Our target is a BrnT family toxin: MVYTKNKSFSFEWDNLKSEKNLKKHGVSFELAMTVFDDPWAWITTDEKHSTVTEVREWIVGLSDNGVLVVVFTKRLHGKVYRIISARAASRRERRIYEDFKKLSF

We start from this antibody Fv, with VH and VL each numbered sequentially: VH: QVQLVQSGAEVKKPGASVKVSCKASGYTFTGFLIHWVRQAPGQGLEWMGYISPFKGEAKYNEKFRGKATMTSDTSASTAYMELSSLRSDDTAVYYCARSDFLPLYFDYWGQGTTVTVSS VL: DIVMTQSPSTLSASVGDRVTITCKASQDIEKHLAWYQQKPGKAPKLLISDASTLQSGVPSRFSGSGSGTEFTLTISSLQPDDFATYFCQQLERYPLTFGQGTKLEIK

Every structure and outcome here comes from comparing computed models, not from measurement.

## Variant 1: VL L91S

Let's begin with VL L91S, at a leucine whose backbone hydrogen-bonds to target R92. As long as this edit is included, the binder is predicted to underperform the starting design, our incumbent.

The variant cannot be placed reliably on the target. Serine has the same backbone groups, so perhaps the leucine side chain helps hold them in position.

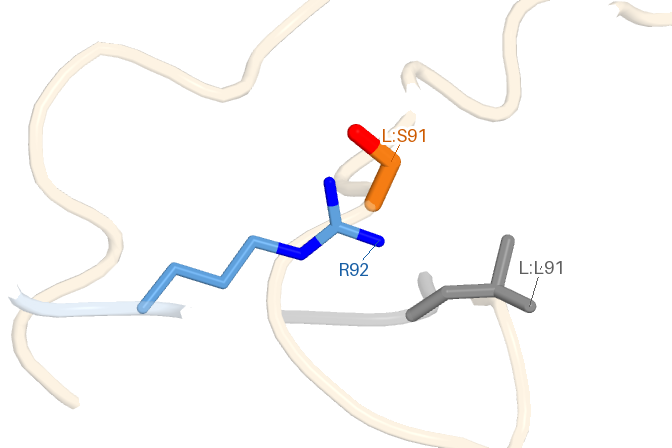
Here is VL L91S beside target R92, with the old side chain gray, the new one orange and the target blue. These views use one predicted model apiece and draw its polar contacts as dashes; the text follows the consensus of the predictions, so the two can differ.

## Variant 2: VH F32Y

VH F32Y adds a hydroxyl to a ring that rests against target T45 and E47. Built from the incumbent, this variant is modelled as the weaker binder.

We get no trustworthy structure to inspect. One possibility is that the ring has no room to grow.

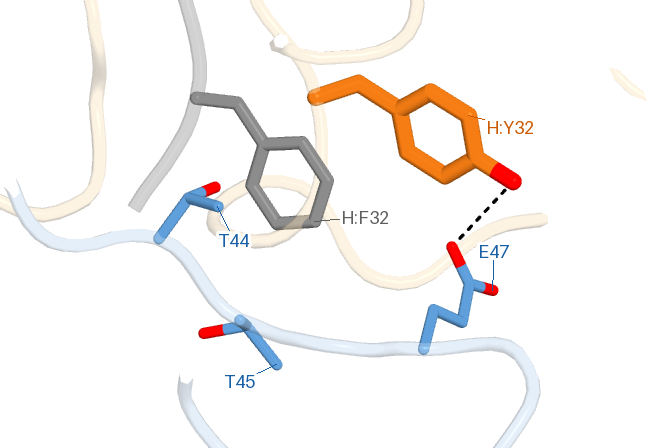
VH F32Y is shown with target T44, T45 and E47.

## Variant 3: VH F54A

Now VH F54A removes a ring that lies against target W42 and I43. Regarding the target, this variant is predicted to be a better binder than the incumbent, and takes its place.

Alanine makes no lasting contact, so contacts alone don't explain the gain. The bulky ring may hinder the rest of its loop from settling.

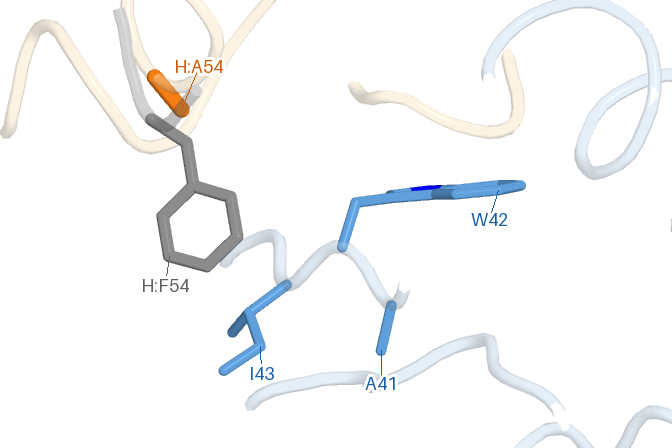
VH F54A appears beside target A41, W42 and I43.

## Variant 4: VH E57V

In the same loop, CDR-H2, VH E57V replaces a glutamate that only grazes target L103. The prediction marks this variant as affinity-enhancing, and we carry the edit forward.

Valine settles against target F100. A branched hydrocarbon probably suits this greasy stretch of helix better than a carboxylate, which is costly to pull out of water.

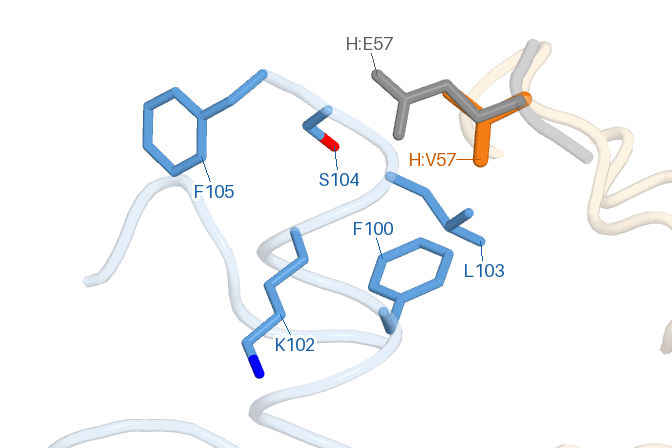
We see VH E57V with target F100, L103 and their neighbours.

## Variant 5: VH Y50E

VH Y50E puts glutamate where a tyrosine brushes target F100 and L103. Swapped into the incumbent, the edit is expected to impair binding severely.

No dependable arrangement of the complex emerges. The likely trouble is a charge facing hydrophobic side chains, perhaps together with lost support from the ring.

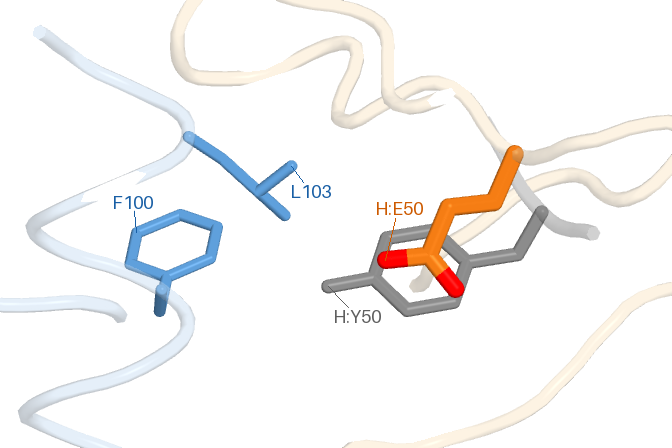
VH Y50E is drawn with target F100 and L103.

## Variant 6: VH D100Y

Moving to CDR-H3, VH D100Y replaces an aspartate in faint contact with target T44. With this edit included, the binder is predicted to track the incumbent closely, so we keep aspartate.

Tyrosine hydrogen-bonds to target E47. Meanwhile, target W42 picks up VH L33, S52 and A54 and loses VH L102. The gains and losses apparently cancel.

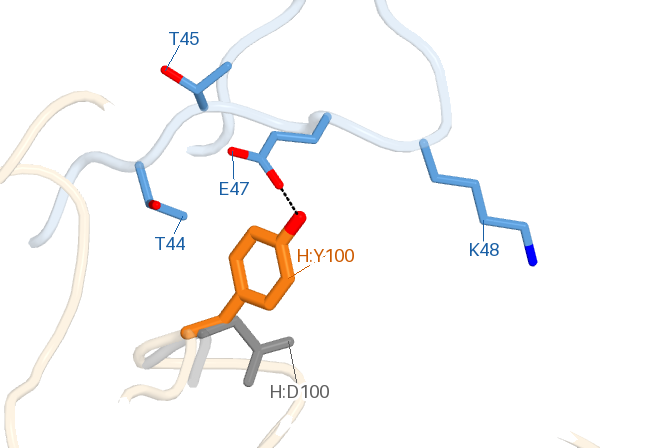
This view shows VH D100Y with target T44, T45, E47 and K48.

## Variant 7: VH F32N and VL H32Y

Here both chains change. VH F32N removes the ring lying on target T45 and E47, while VL H32Y replaces a histidine resting on target R92. Made from the incumbent, this variant is the stronger binder in the model, and both edits stay.

VH N32 only skims target W42 and T44, and VL Y32 still lies against R92. VH L33, S52 and A54 reach W42 as VH L102 leaves it, and VH K55 loses its hydrogen bond to the target A41 backbone. A smaller VH residue may ease crowding, or tyrosine may offer arginine a broader aromatic face. We cannot separate the two.

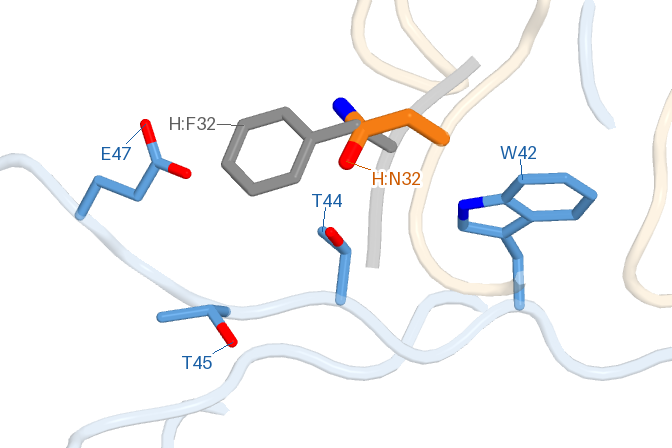
VH F32N is shown among target W42, T44, T45 and E47.

## Variant 8: VH G31Y

What about VH G31Y, at a glycine whose backbone hydrogen-bonds to target T44? For this target, the variant is computed to be about as good a binder as the incumbent, and glycine stays.

Tyrosine keeps that bond, leans on target I43, T44 and E57, and hydrogen-bonds to that glutamate. The added contacts may only repay the cost of ordering a large side chain and shedding its water.

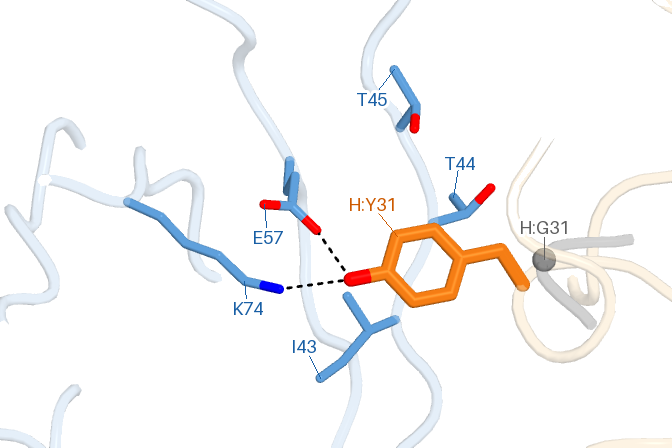
VH G31Y appears with target residues including I43, T44 and E57.

## Variant 9: VH G31F and VH L102H

VH G31F revisits the glycine bonded to target T44, and VH L102H replaces a leucine nestled against target W58, E93 and I96. This variant is classed, by prediction, as strongly affinity-lowering.

Its placement is too uncertain for us to read contacts. Since VH 31 tolerates tyrosine, suspicion falls on putting polar histidine into a largely hydrophobic site, though neither edit is tested alone.

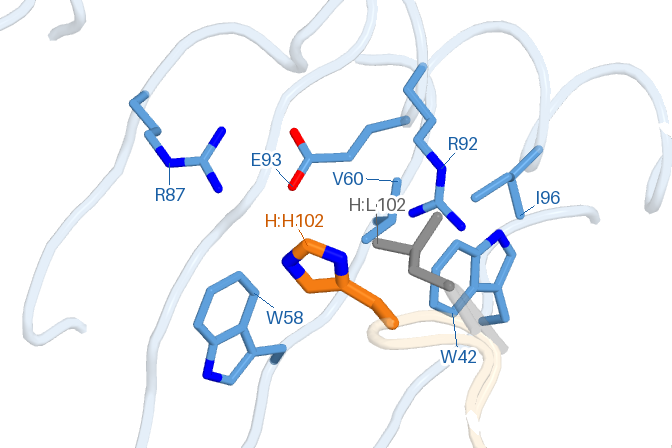
We see VH L102H with target W58, E93, I96 and nearby residues.

## Variant 10: VH R98K

VH R98K exchanges one positive residue for another, at a salt bridge to target E47. Introduced into the incumbent, it weakens predicted binding.

Lysine finds no consistent partner on the target. VH D107 is also no longer near the like-charged E47, but any relief seems insufficient. Arginine's longer reach and forked tip probably make the bridge possible.

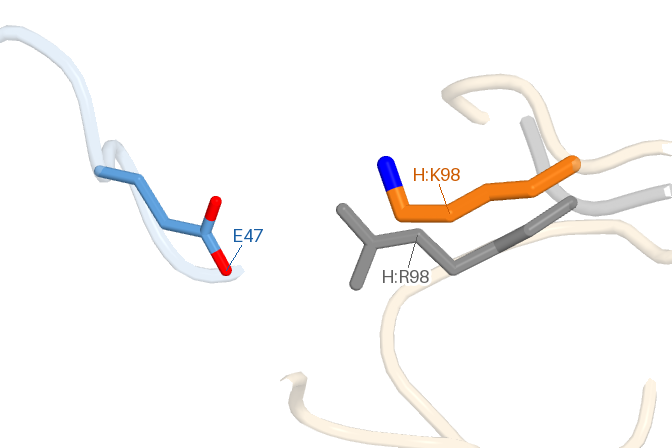
VH R98K is drawn beside target E47.

## Variant 11: VH V57A

Next, VH V57A trims the valine that now touches both target F100 and L103. As long as it carries this edit, the binder is expected to fall far short of the incumbent.

Alanine keeps L103 but misses F100, and VH S52 and A54 come away from target W42. Taken with the glutamate result, this suggests the position needs some nonpolar bulk.

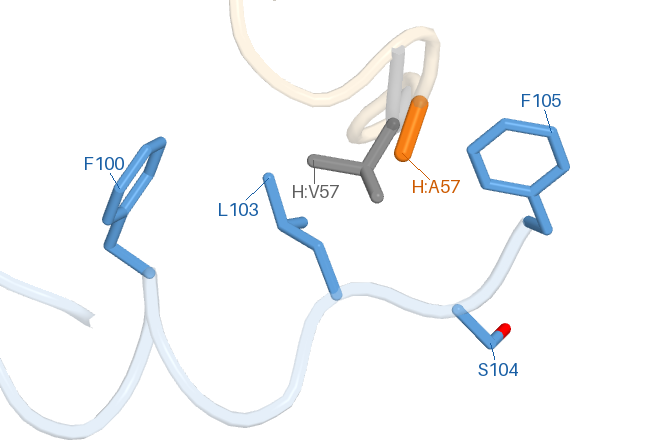
This view shows VH V57A with target F100, L103, S104 and F105.

## Variant 12: VH Y50I and VH F101Y

VH Y50I replaces a tyrosine resting on target L103, and VH F101Y adds a hydroxyl to a ring set among target W42, I96, Y97 and F100. Derived from the incumbent, this variant is the weaker binder by prediction.

The binder shifts on the target. VH I50 meets F100, while VH Y101 touches W42, V60 and I96 and hydrogen-bonds to the backbone of target E93 and Y97. VH G31, W47 and K59 gain contacts, but VH S52 and A54 lose packing, and VH K55 loses its bond to target P39. The shift may cost more than it returns, and either edit could be responsible.

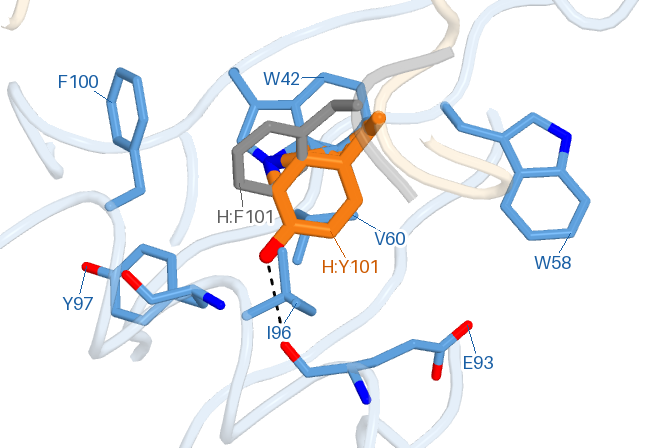
VH F101Y appears among target residues including W42, V60, E93, I96 and Y97.

## Variant 13: VH K55P

VH K55P replaces the lysine that hydrogen-bonds to the target P39 backbone and lies along target F100. Against this target, the variant is modelled as a far worse binder than the incumbent.

Proline still touches F100 but cannot donate the hydrogen bond, and VH S52 and A54 lose target W42. Its rigid ring may also distort the loop.

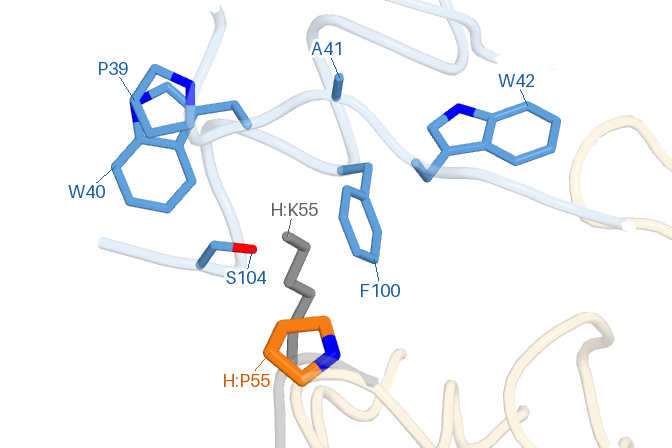
VH K55P is shown with target residues including P39, W42 and F100.

## Variant 14: VH F101L and VH P103S

VH F101L replaces the ring amid target W42, I96, Y97 and F100, and VH P103S replaces a proline whose backbone bonds to target R92. The prediction labels this variant strongly affinity-enhancing, and it becomes the incumbent.

Leucine retains W42, I96 and F100, and serine keeps the backbone bond. The VH L102 backbone now bonds to R92 too, while W42 gains VH D100 and loses VH L33, S52 and A54. A smaller side chain and a freer backbone may let CDR-H3 seat better, but the credit belongs to the pair.

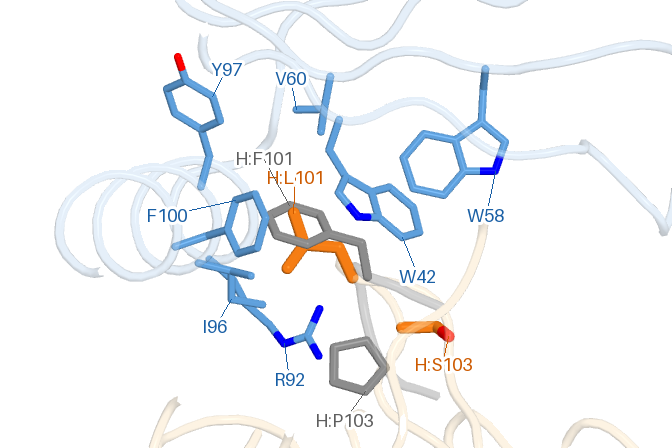
We see VH F101L and P103S with target residues including W42, R92, I96 and F100.

## Variant 15: VH K55M and VH L101I

VH K55M removes the charge from a lysine that now bonds to the backbone of target P39 and A41 and touches target F100. VH L101I moves the branch point of a side chain contacting target W42, I96 and F100. Swapped into the incumbent, these edits are predicted to impair binding.

Methionine lies against target W40 and F100 without those hydrogen bonds, and isoleucine trades target I96 for W58. VH L33 and S52 return to W42 as VH D100 leaves. Lost bonds, altered shape or both could explain the drop.

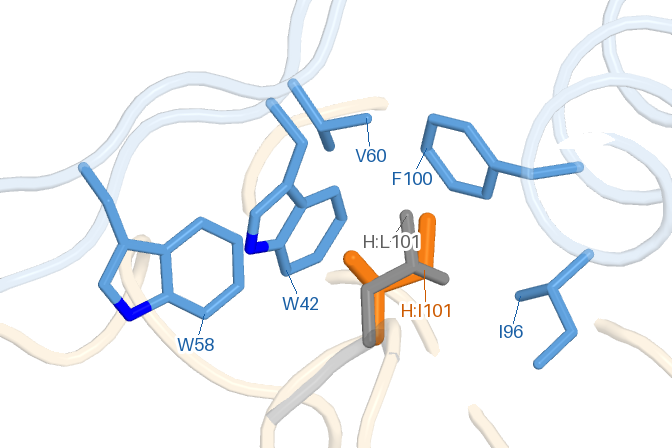
VH L101I is drawn with target W42, W58, V60, I96 and F100.

## What this target wants

Our best design is variant 14, predicted to bind far better than the start. It carries VH F32N, F54A, E57V, F101L and P103S, together with VL H32Y.

Here is its sequence: VH: QVQLVQSGAEVKKPGASVKVSCKASGYTFTGNLIHWVRQAPGQGLEWMGYISPAKGVAKYNEKFRGKATMTSDTSASTAYMELSSLRSDDTAVYYCARSDLLSLYFDYWGQGTTVTVSS VL: DIVMTQSPSTLSASVGDRVTITCKASQDIEKYLAWYQQKPGKAPKLLISDASTLQSGVPSRFSGSGSGTEFTLTISSLQPDDFATYFCQQLERYPLTFGQGTKLEIK

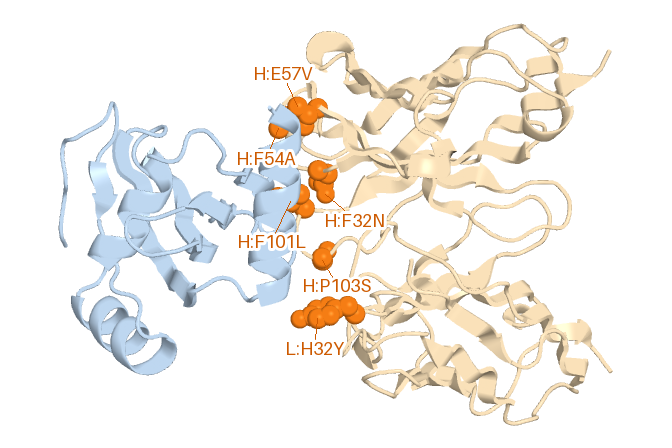
The whole complex shows the target in pale blue and the binder in pale orange, with side chains changed from the start as orange spheres.

So what do the predictions favor? At the centre, they favor leucines at VH 101 and 102, covering target W42, W58, V60, I96 and F100, with serine alongside at VH 103. Toward target F100 and L103, they favor tyrosine at VH 50 and valine's nonpolar bulk at VH 57, with a small residue at VH 54.

Around that core, they favor keeping the polar anchors: VH K55 to the backbone of target P39 and A41, VH R98 to target E47, and the VH 31 backbone to target T44. Target R92 is held by the CDR-H3 backbone, the VL L91 backbone, VL Y32 and acidic VL E92, which also pairs with target R95. The preference for VL Y32 comes jointly with VH N32.

The predictions argue against glutamate at VH 50 or 57, alanine at VH 57, tyrosine at VH 32, proline at VH 55, lysine at VH 98 and serine at VL 91, and more tentatively against histidine at VH 102. Tyrosine at VH 31 or 100 adds contacts without predicted benefit. What they reward is a closely fitted hydrophobic core with its polar anchors intact.